User: What chemical problem does this site on the HAD domain-containing protein from Herbaspirillum pose for a nanobody?

Target: MNVLFLDIDGVLNGYRSLIGLGAYPHAVKEDQRERFDWVAVGMIRRVCEECDVSIVLSSSWRIGMDNTHEIANFLDLPIIDKTPYHNDRNSCRGYEIADWLMCNLHERYAIIDDDSDMLPDQKPYFVQTEHKNGMQVEHYLKLRRIFGNPDKSLEKSCNLTFLEGE

Starting nanobody: EVQLQASGGGLVQPGGSLRLSCAASGITLPFHLTSWYRQAPGKQREVVATISKKGSTVYQDSVEGRFTISRDMAKNTVYLQMNSLKPEDTAVYFCNAFLFRGYVEEYWGQGTQVTVSS

Here is the predicted structure of the unmutated complex.
């Protein structure tokens, strides 16, 4: 099982979509559907289809609700679980992800998030977005490489070269 | 409408073998993700094996090399072949499946008891 740890804010929305769409989404509600960057959602779905990936939600949207299936159904994404929530003493997103990885089966994993709060050993698998744009084509291509299924023709067409950690 | 029927548990001596079956009805294989879980008395439920829609498999370290997850599309069934059984494999075993067809559905089978003792 390949696993993608997915953040929502700064990945499936950002300043570009705020400006273009008029508001941020704050909930998976029908009257907020148009506030999501559905191109970014589509790219995430394509990674999951092409790379045999399931999603674990790492976003703050997972807090306070038993709503994983609701978010999955709204976004049309294969979200099967969420990371544990650490009630913030010295916790970071990276510790929550590490806890999930320790207790659950996976083959390969990746993280997509606009925050840099990852552990050192997670950084080779971390695809960081810029909050101003959210997920872009270079993030899609990097995720494909991490999962061992690169889109080499699109990489060439975009003139992108990826450096893996040494 | 979709149902999972887990079966094949029983009492077996150490070193023995069992094959668990998870028969699906109301839909045809493959699922997006199918897993076998186990729960020993007083312990948390844990995942032991997983098979993806494309047939990729992952195993818990303690069972790798002894357990094999597989599926038979003609019988609409996912299996767990358990060989070289040990007393620590004693647990209730559950099958779990995720279905993704425009939305996500999760299904659990009823548990089947596996007991390994002399």
């Amino acid at each position: 099982m390949n696993v993608l740890f997915l953040d929502i804010d700064g990945v499936l929305n950002g300043y570009r979509s705020l400006i273009g769409l008029g508001a941020y989404p704050h909930a998976v509600k029908e009257d907020q559907r148009e506030r999501f960057d559905w191109v970014a959602v589509g790219m995430i779905r394509r990674v999951c289809e092409e790379c045999d990936v399931s999603i674990v939600l790492s976003s703050s949207w997972r807090i306070g609700m038993d709503n994983t299936h609701e978010i999955a159904n709204f976004l049309d994404l294969p979200i099967i679980d969420k990371t544990p929530y650490h009630n913030d003493r010295n916790s970071c997103r990276g510790y929550e992800i590490a806890d999930w990885l320790m207790c659950n089966l996976h083959e390969r994993y990746a993280i997509i998030d606009d925050d840099s709060d990852m552990l050192p050993d997670q950084k080779p698998y971390f695809v960081q977005t810029e909050h101003k744009n959210g997920m872009q084509v270079e993030h899609y291509l990097k995720l494909r490489r991490i999962f061992g299924n690169p889109d080499k023709s699109l990489e060439k067409s975009c003139n992108l070269t990826f450096l893996e950690g040494e | 409408e979709v149902q999972l029927q887990a079966s094949g548990g029983g009492l077996v001596q150490p070193g023995g073998s069992l094959r668990l079956s998870c028969a699906a009805s109301g839909i045809t294989l493959p699922f997006h993700l199918t897993s076998w879980y186990r729960q020993a008395p007083g312990k948390q439920r844990e995942v032991v094996a997983t098979i993806s829609k494309k047939g990729s498999t992952v195993y818990q370290d303690s069972v790798e090399g002894r357990f094999t997850i597989s599926r038979d599309m003609a019988k609409n069934t996912v299996y767990l072949q358990m060989n070289s059984l040990k007393p620590e494999d004693t647990a209730v075993y559950f099958c779990n499946a995720f279905l993704f067809r425009g939305y996500v559905e999760e299904y659990w089978g009823q548990g089947t008891q596996v007991t390994v003792s002399s």

Expert: It mixes greasy and acidic surface. The binder must cover the target's L77, P78, I80 and L105 without stranding nearby carboxylates, such as D52 and D76, away from water or a hydrogen-bond partner. Structures and binding outcomes here are all a model's computed predictions, not measurements. Numbering runs sequentially along each chain, without an antibody scheme.

User: What does S56->N + Y59->S + F98->H do?

Expert: It is predicted to be very harmful, so the parent, the best design so far, stays. In CDR2, S56 hydrogen-bonds to the target's E107 and Y59 grazes L105, while F98 in CDR3 rests on I80. The variant has no reliable pose. Putting polar histidine against isoleucine may cost packing, but no mutation is isolated.

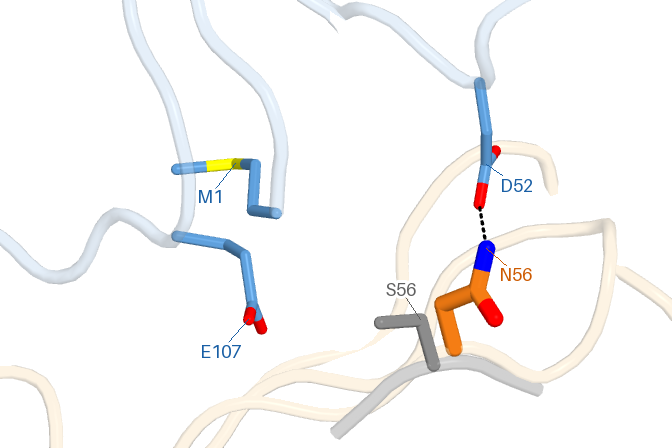
S56->N near the target's M1, D52 and E107, with the old side chain gray, the new one orange and target residues blue. The close-ups each come from a single predicted structure, whose polar contacts are dashed; a bond that most other predictions lack is treated as absent in the text.

User: And F31->P + F100->Y + Y103->T?

Expert: This step is predicted to be very helpful and becomes the parent. Y100 in CDR3 keeps phenylalanine's packing on the target's D76, L77 and P78, and adds hydrogen bonds to D76's side chain and backbone. T103 only brushes N73, where tyrosine packs, and CDR1 position 31 has no steady contact either way. A hydroxyl that satisfies the acid is a plausible explanation, though the three mutations share the credit.

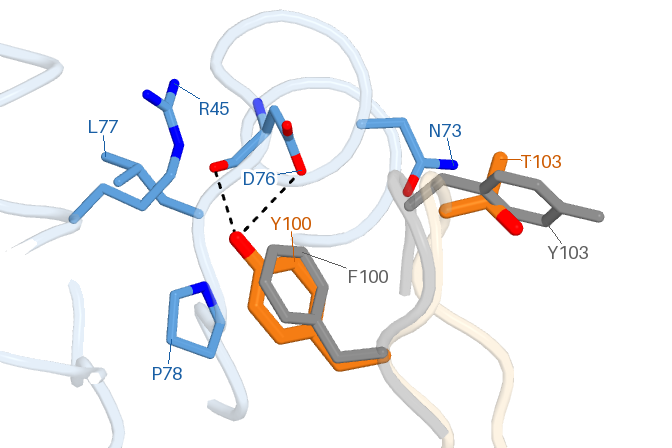
F100->Y + Y103->T with the target's N73, D76, L77 and P78.

User: How about T28->D + H32->Y + S52->T?

Expert: The combination is predicted to be strongly harmful and is dropped. In the parent, T28 makes no steady contact, H32 hydrogen-bonds to the target's S54 and lies against P78, and S52 hydrogen-bonds to D52. The variant has no dependable pose to show which change matters.

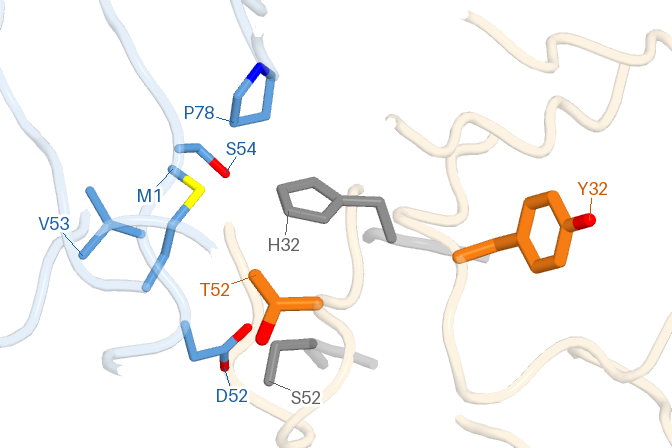
H32->Y + S52->T near the target's D52, S54 and P78.

User: What about H32->Y alone?

Expert: Alone it is also predicted to be very harmful, and the parent stays. Histidine's contacts with the target's S54 and P78 give way to an uncertain pose. The larger ring may not fit CDR1 as it stands in this parent.

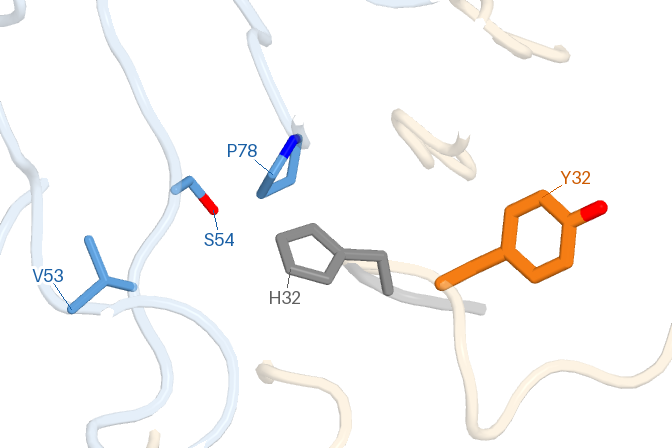
H32->Y laid onto the parent's pose, beside the target's V53, S54 and P78.

User: What happens with Y59->D?

Expert: It is predicted to be harmless, with no gain, so it is not kept. Both residues merely skim the target's L105, suggesting the ring contributes little. The binder's Q60 picks up packing on L105, while V58 loses contact with E107.

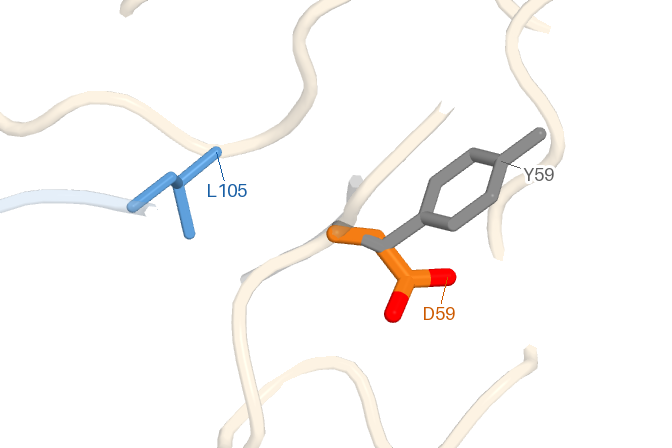
Y59->D beside the target's L105.

User: And L29->E, in CDR1?

Expert: This mutation is predicted to be helpful and is carried forward. Neither residue steadily touches the target, so contacts do not explain the gain. An effect on the loop's shape is one possibility.

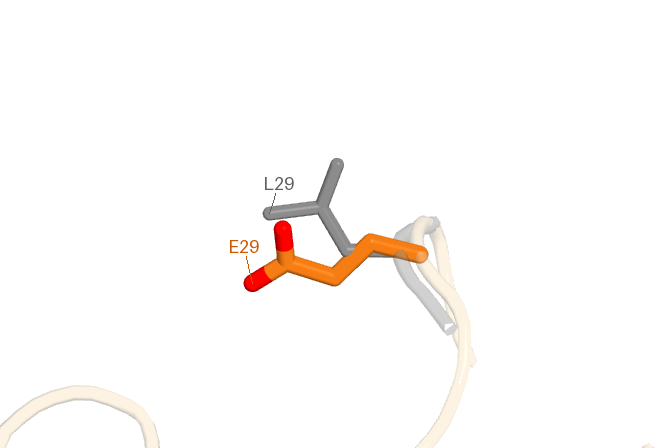
L29->E, with no target residue close enough to draw.

User: How does Y59->N fare?

Expert: The swap is predicted to be neutral, leaving the parent in place. Asparagine, like tyrosine, hardly reaches the target's L105. The binder's V58 again loses its packing on E107, at no evident cost.

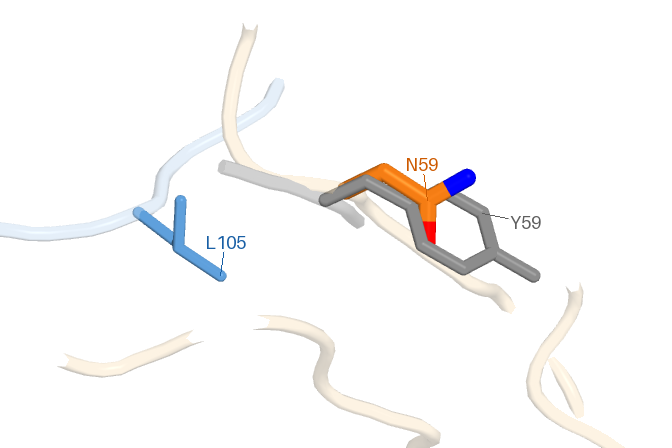
Y59->N next to the target's L105.

User: What of S56->D + F98->M + T103->V?

Expert: Together they are predicted to be severely harmful and are discarded. In the parent, S56 lightly touches the target's M1, D52 and E107, F98 packs against I80, and T103 against N73. No trustworthy pose emerges. Aspartate could repel the two acids, and methionine lacks the flat ring, but the causes cannot be separated.

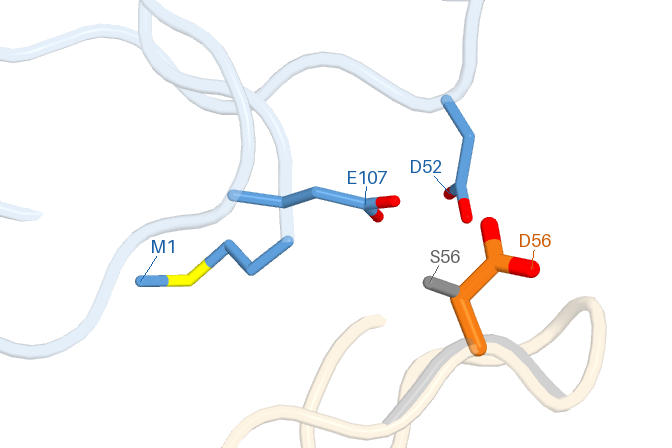
S56->D laid onto the parent's pose, near the target's M1, D52 and E107.

User: And V58->R?

Expert: Arginine is predicted to be very harmful here, so valine stays. V58 in CDR2 nestles against the target's M1, L105 and E107, whereas the variant finds no convincing pose. Despite the nearby acid, a long charged chain probably suits this partly greasy spot poorly.

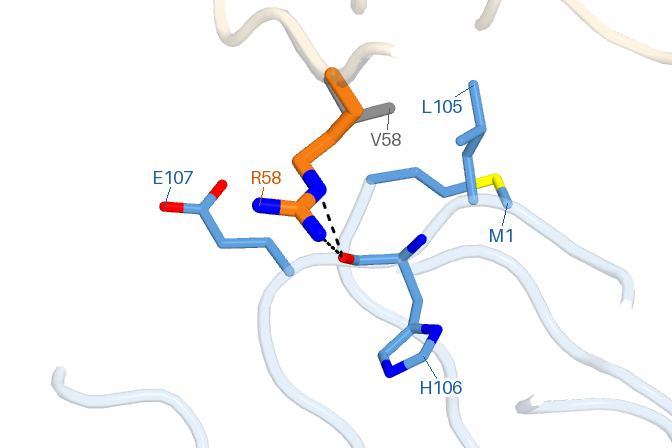
V58->R among the target's M1, L105, H106 and E107.

User: What does S52->G do?

Expert: It is predicted to be highly harmful and is rejected. Serine hydrogen-bonds to the target's D52, while glycine makes no steady contact. The binder's S56 takes over bonding to D52 without rescuing the outcome. The hydroxyl's placement seems to matter, although glycine may also loosen CDR2.

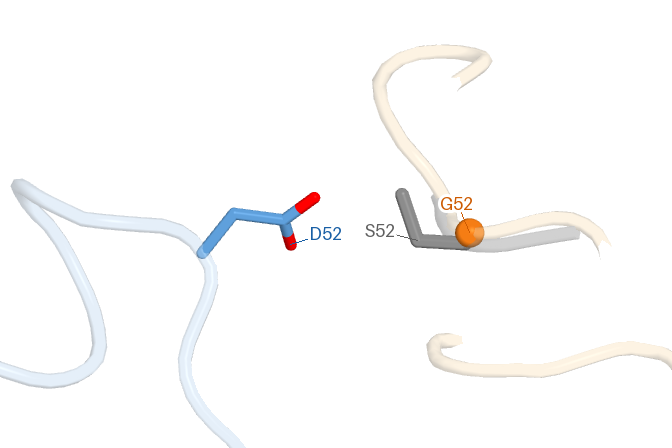
S52->G beside the target's D52.

User: What about H32->Y on the current parent?

Expert: Here it is predicted to be helpful and is adopted. Tyrosine trades histidine's hydrogen bond to the target's S54 for one to the V53 backbone, and packs against S54 and P78. This parent differs only by L29->E from the one where the same mutation fares badly. E29 may let CDR1 accommodate the ring, or the reversal may partly reflect unsteady predictions.

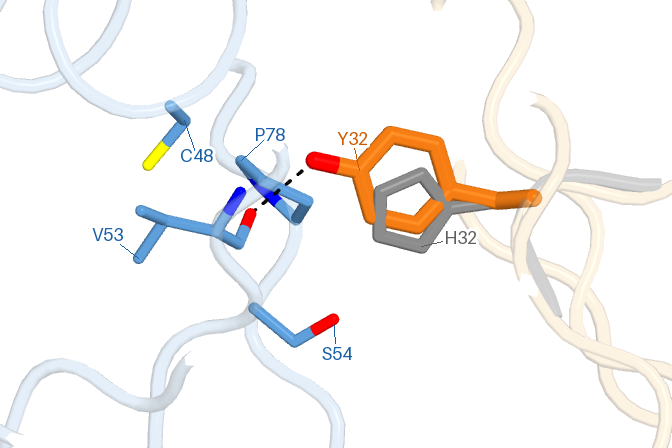
H32->Y with the target's C48, V53, S54 and P78.

User: And Y59->G?

Expert: Removing the side chain is predicted to be harmless but no improvement, so Y59 remains. Glycine keeps the same faint touch on the target's L105. With aspartate and asparagine also tolerated, this side chain appears dispensable.

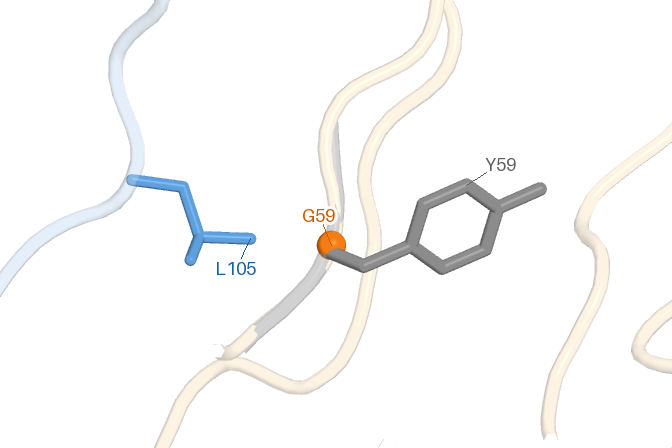
Y59->G near the target's L105.

User: How does V58->F + F98->I + Y100->V turn out?

Expert: The set is predicted to be very harmful and is not retained. The parent has V58 against the target's M1, L105 and E107, F98 on I79 and I80, and Y100 packing and hydrogen-bonding around D76. The variant's pose is unreliable. Crowding at 58, or losing two CDR3 rings and a hydroxyl, could be responsible.

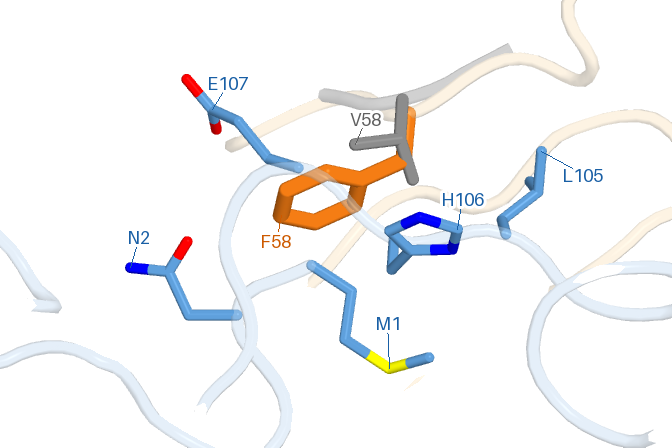
V58->F near the target's M1, L105, H106 and E107.

User: And F98->L + Y100->L + E106->R?

Expert: This CDR3 step is predicted to be strongly harmful, so the parent stands. F98 and Y100 cover the target's stretch from D76 to I80, and E106 grazes H69. The variant has no credible pose. Leucines stay greasy but cannot hydrogen-bond to D76 through their side chains, and the charge reversal may contribute too.

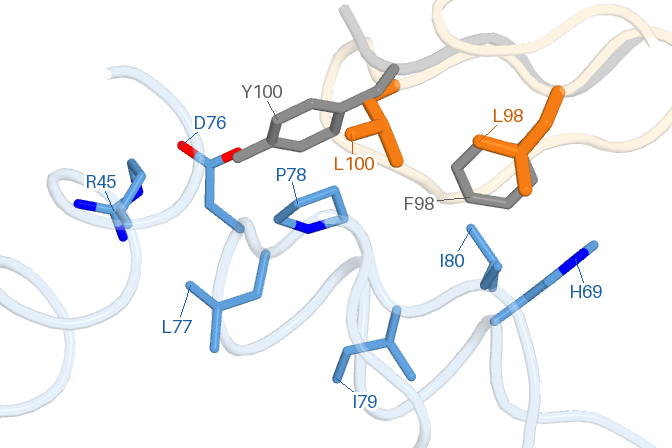
F98->L + Y100->L laid onto the parent's pose, by the target's D76, P78, I79 and I80.

User: What does Y32->L do?

Expert: Leucine is predicted to be harmless, without benefit, so tyrosine stays. It still packs on the target's P78 but gives up S54 and the V53 hydrogen bond. The binder's V104 gains P78 and loses H69, while L33 loses I80. In this parent, covering P78 may matter more than that bond.

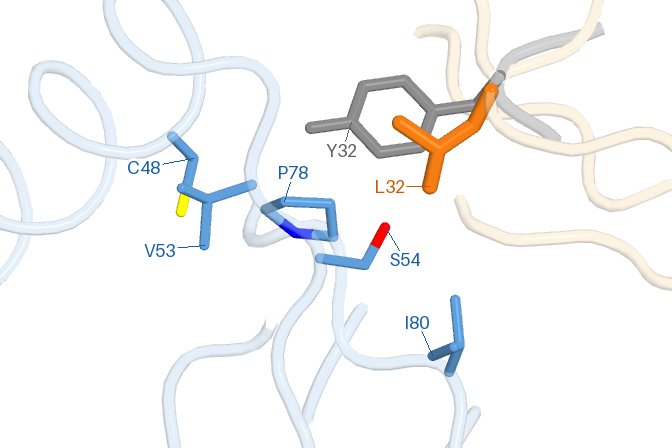
Y32->L beside the target's V53, S54, P78 and I80.

User: And E106->G?

Expert: It is predicted to be harmful and is left out. The binder's E106 only brushes the target's H69, and glycine has no steady contact. Y100 also loses a hydrogen bond to D76, so glutamate may help hold CDR3 in position.

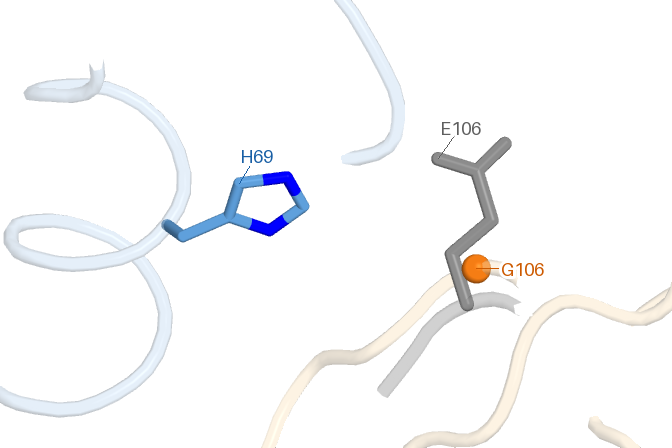
E106->G near the target's H69.

User: Which design is best overall, and what does this target want?

Expert: The best carries L29->E + F31->P + H32->Y + F100->Y + Y103->T. Its modelled interface is confident, and its predicted binding is far better than the start's.

Final nanobody: EVQLQASGGGLVQPGGSLRLSCAASGITEPPYLTSWYRQAPGKQREVVATISKKGSTVYQDSVEGRFTISRDMAKNTVYLQMNSLKPEDTAVYFCNAFLYRGTVEEYWGQGTQVTVSS

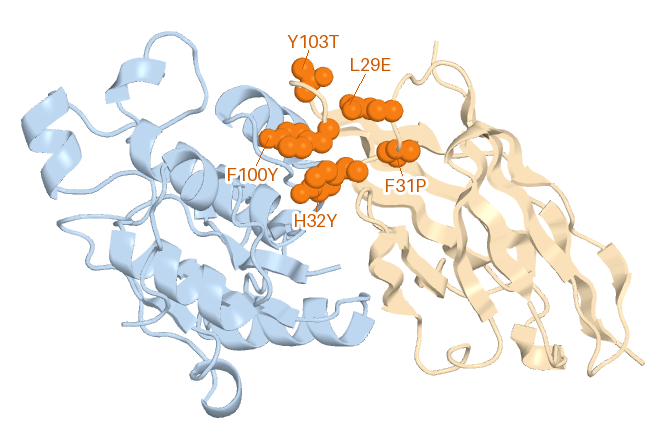
The final complex, with the target pale blue, the binder pale orange and side chains that differ from the start as orange spheres.

The predictions favor hydrophobic cover with well-placed hydroxyls for the acids. In CDR3, that means Y100 packing on the target's L77 and P78 while hydrogen-bonding to D76, and F98 on I79 and I80, though neither position is tested alone. In CDR2, they favor S52 bonding to the target's D52 and compact V58 against M1 and L105. In CDR1, tyrosine or leucine at 32 covers P78, with tyrosine favored only once E29 is present. The binder's L33, V47, K54 and V104 also make contacts but are never varied, while position 59 is tolerant.

The predictions argue against arginine at 58 and glycine at 52 or 106. Less directly, they caution against combinations that remove the CDR3 rings or put an acid at 56, near the target's own acids.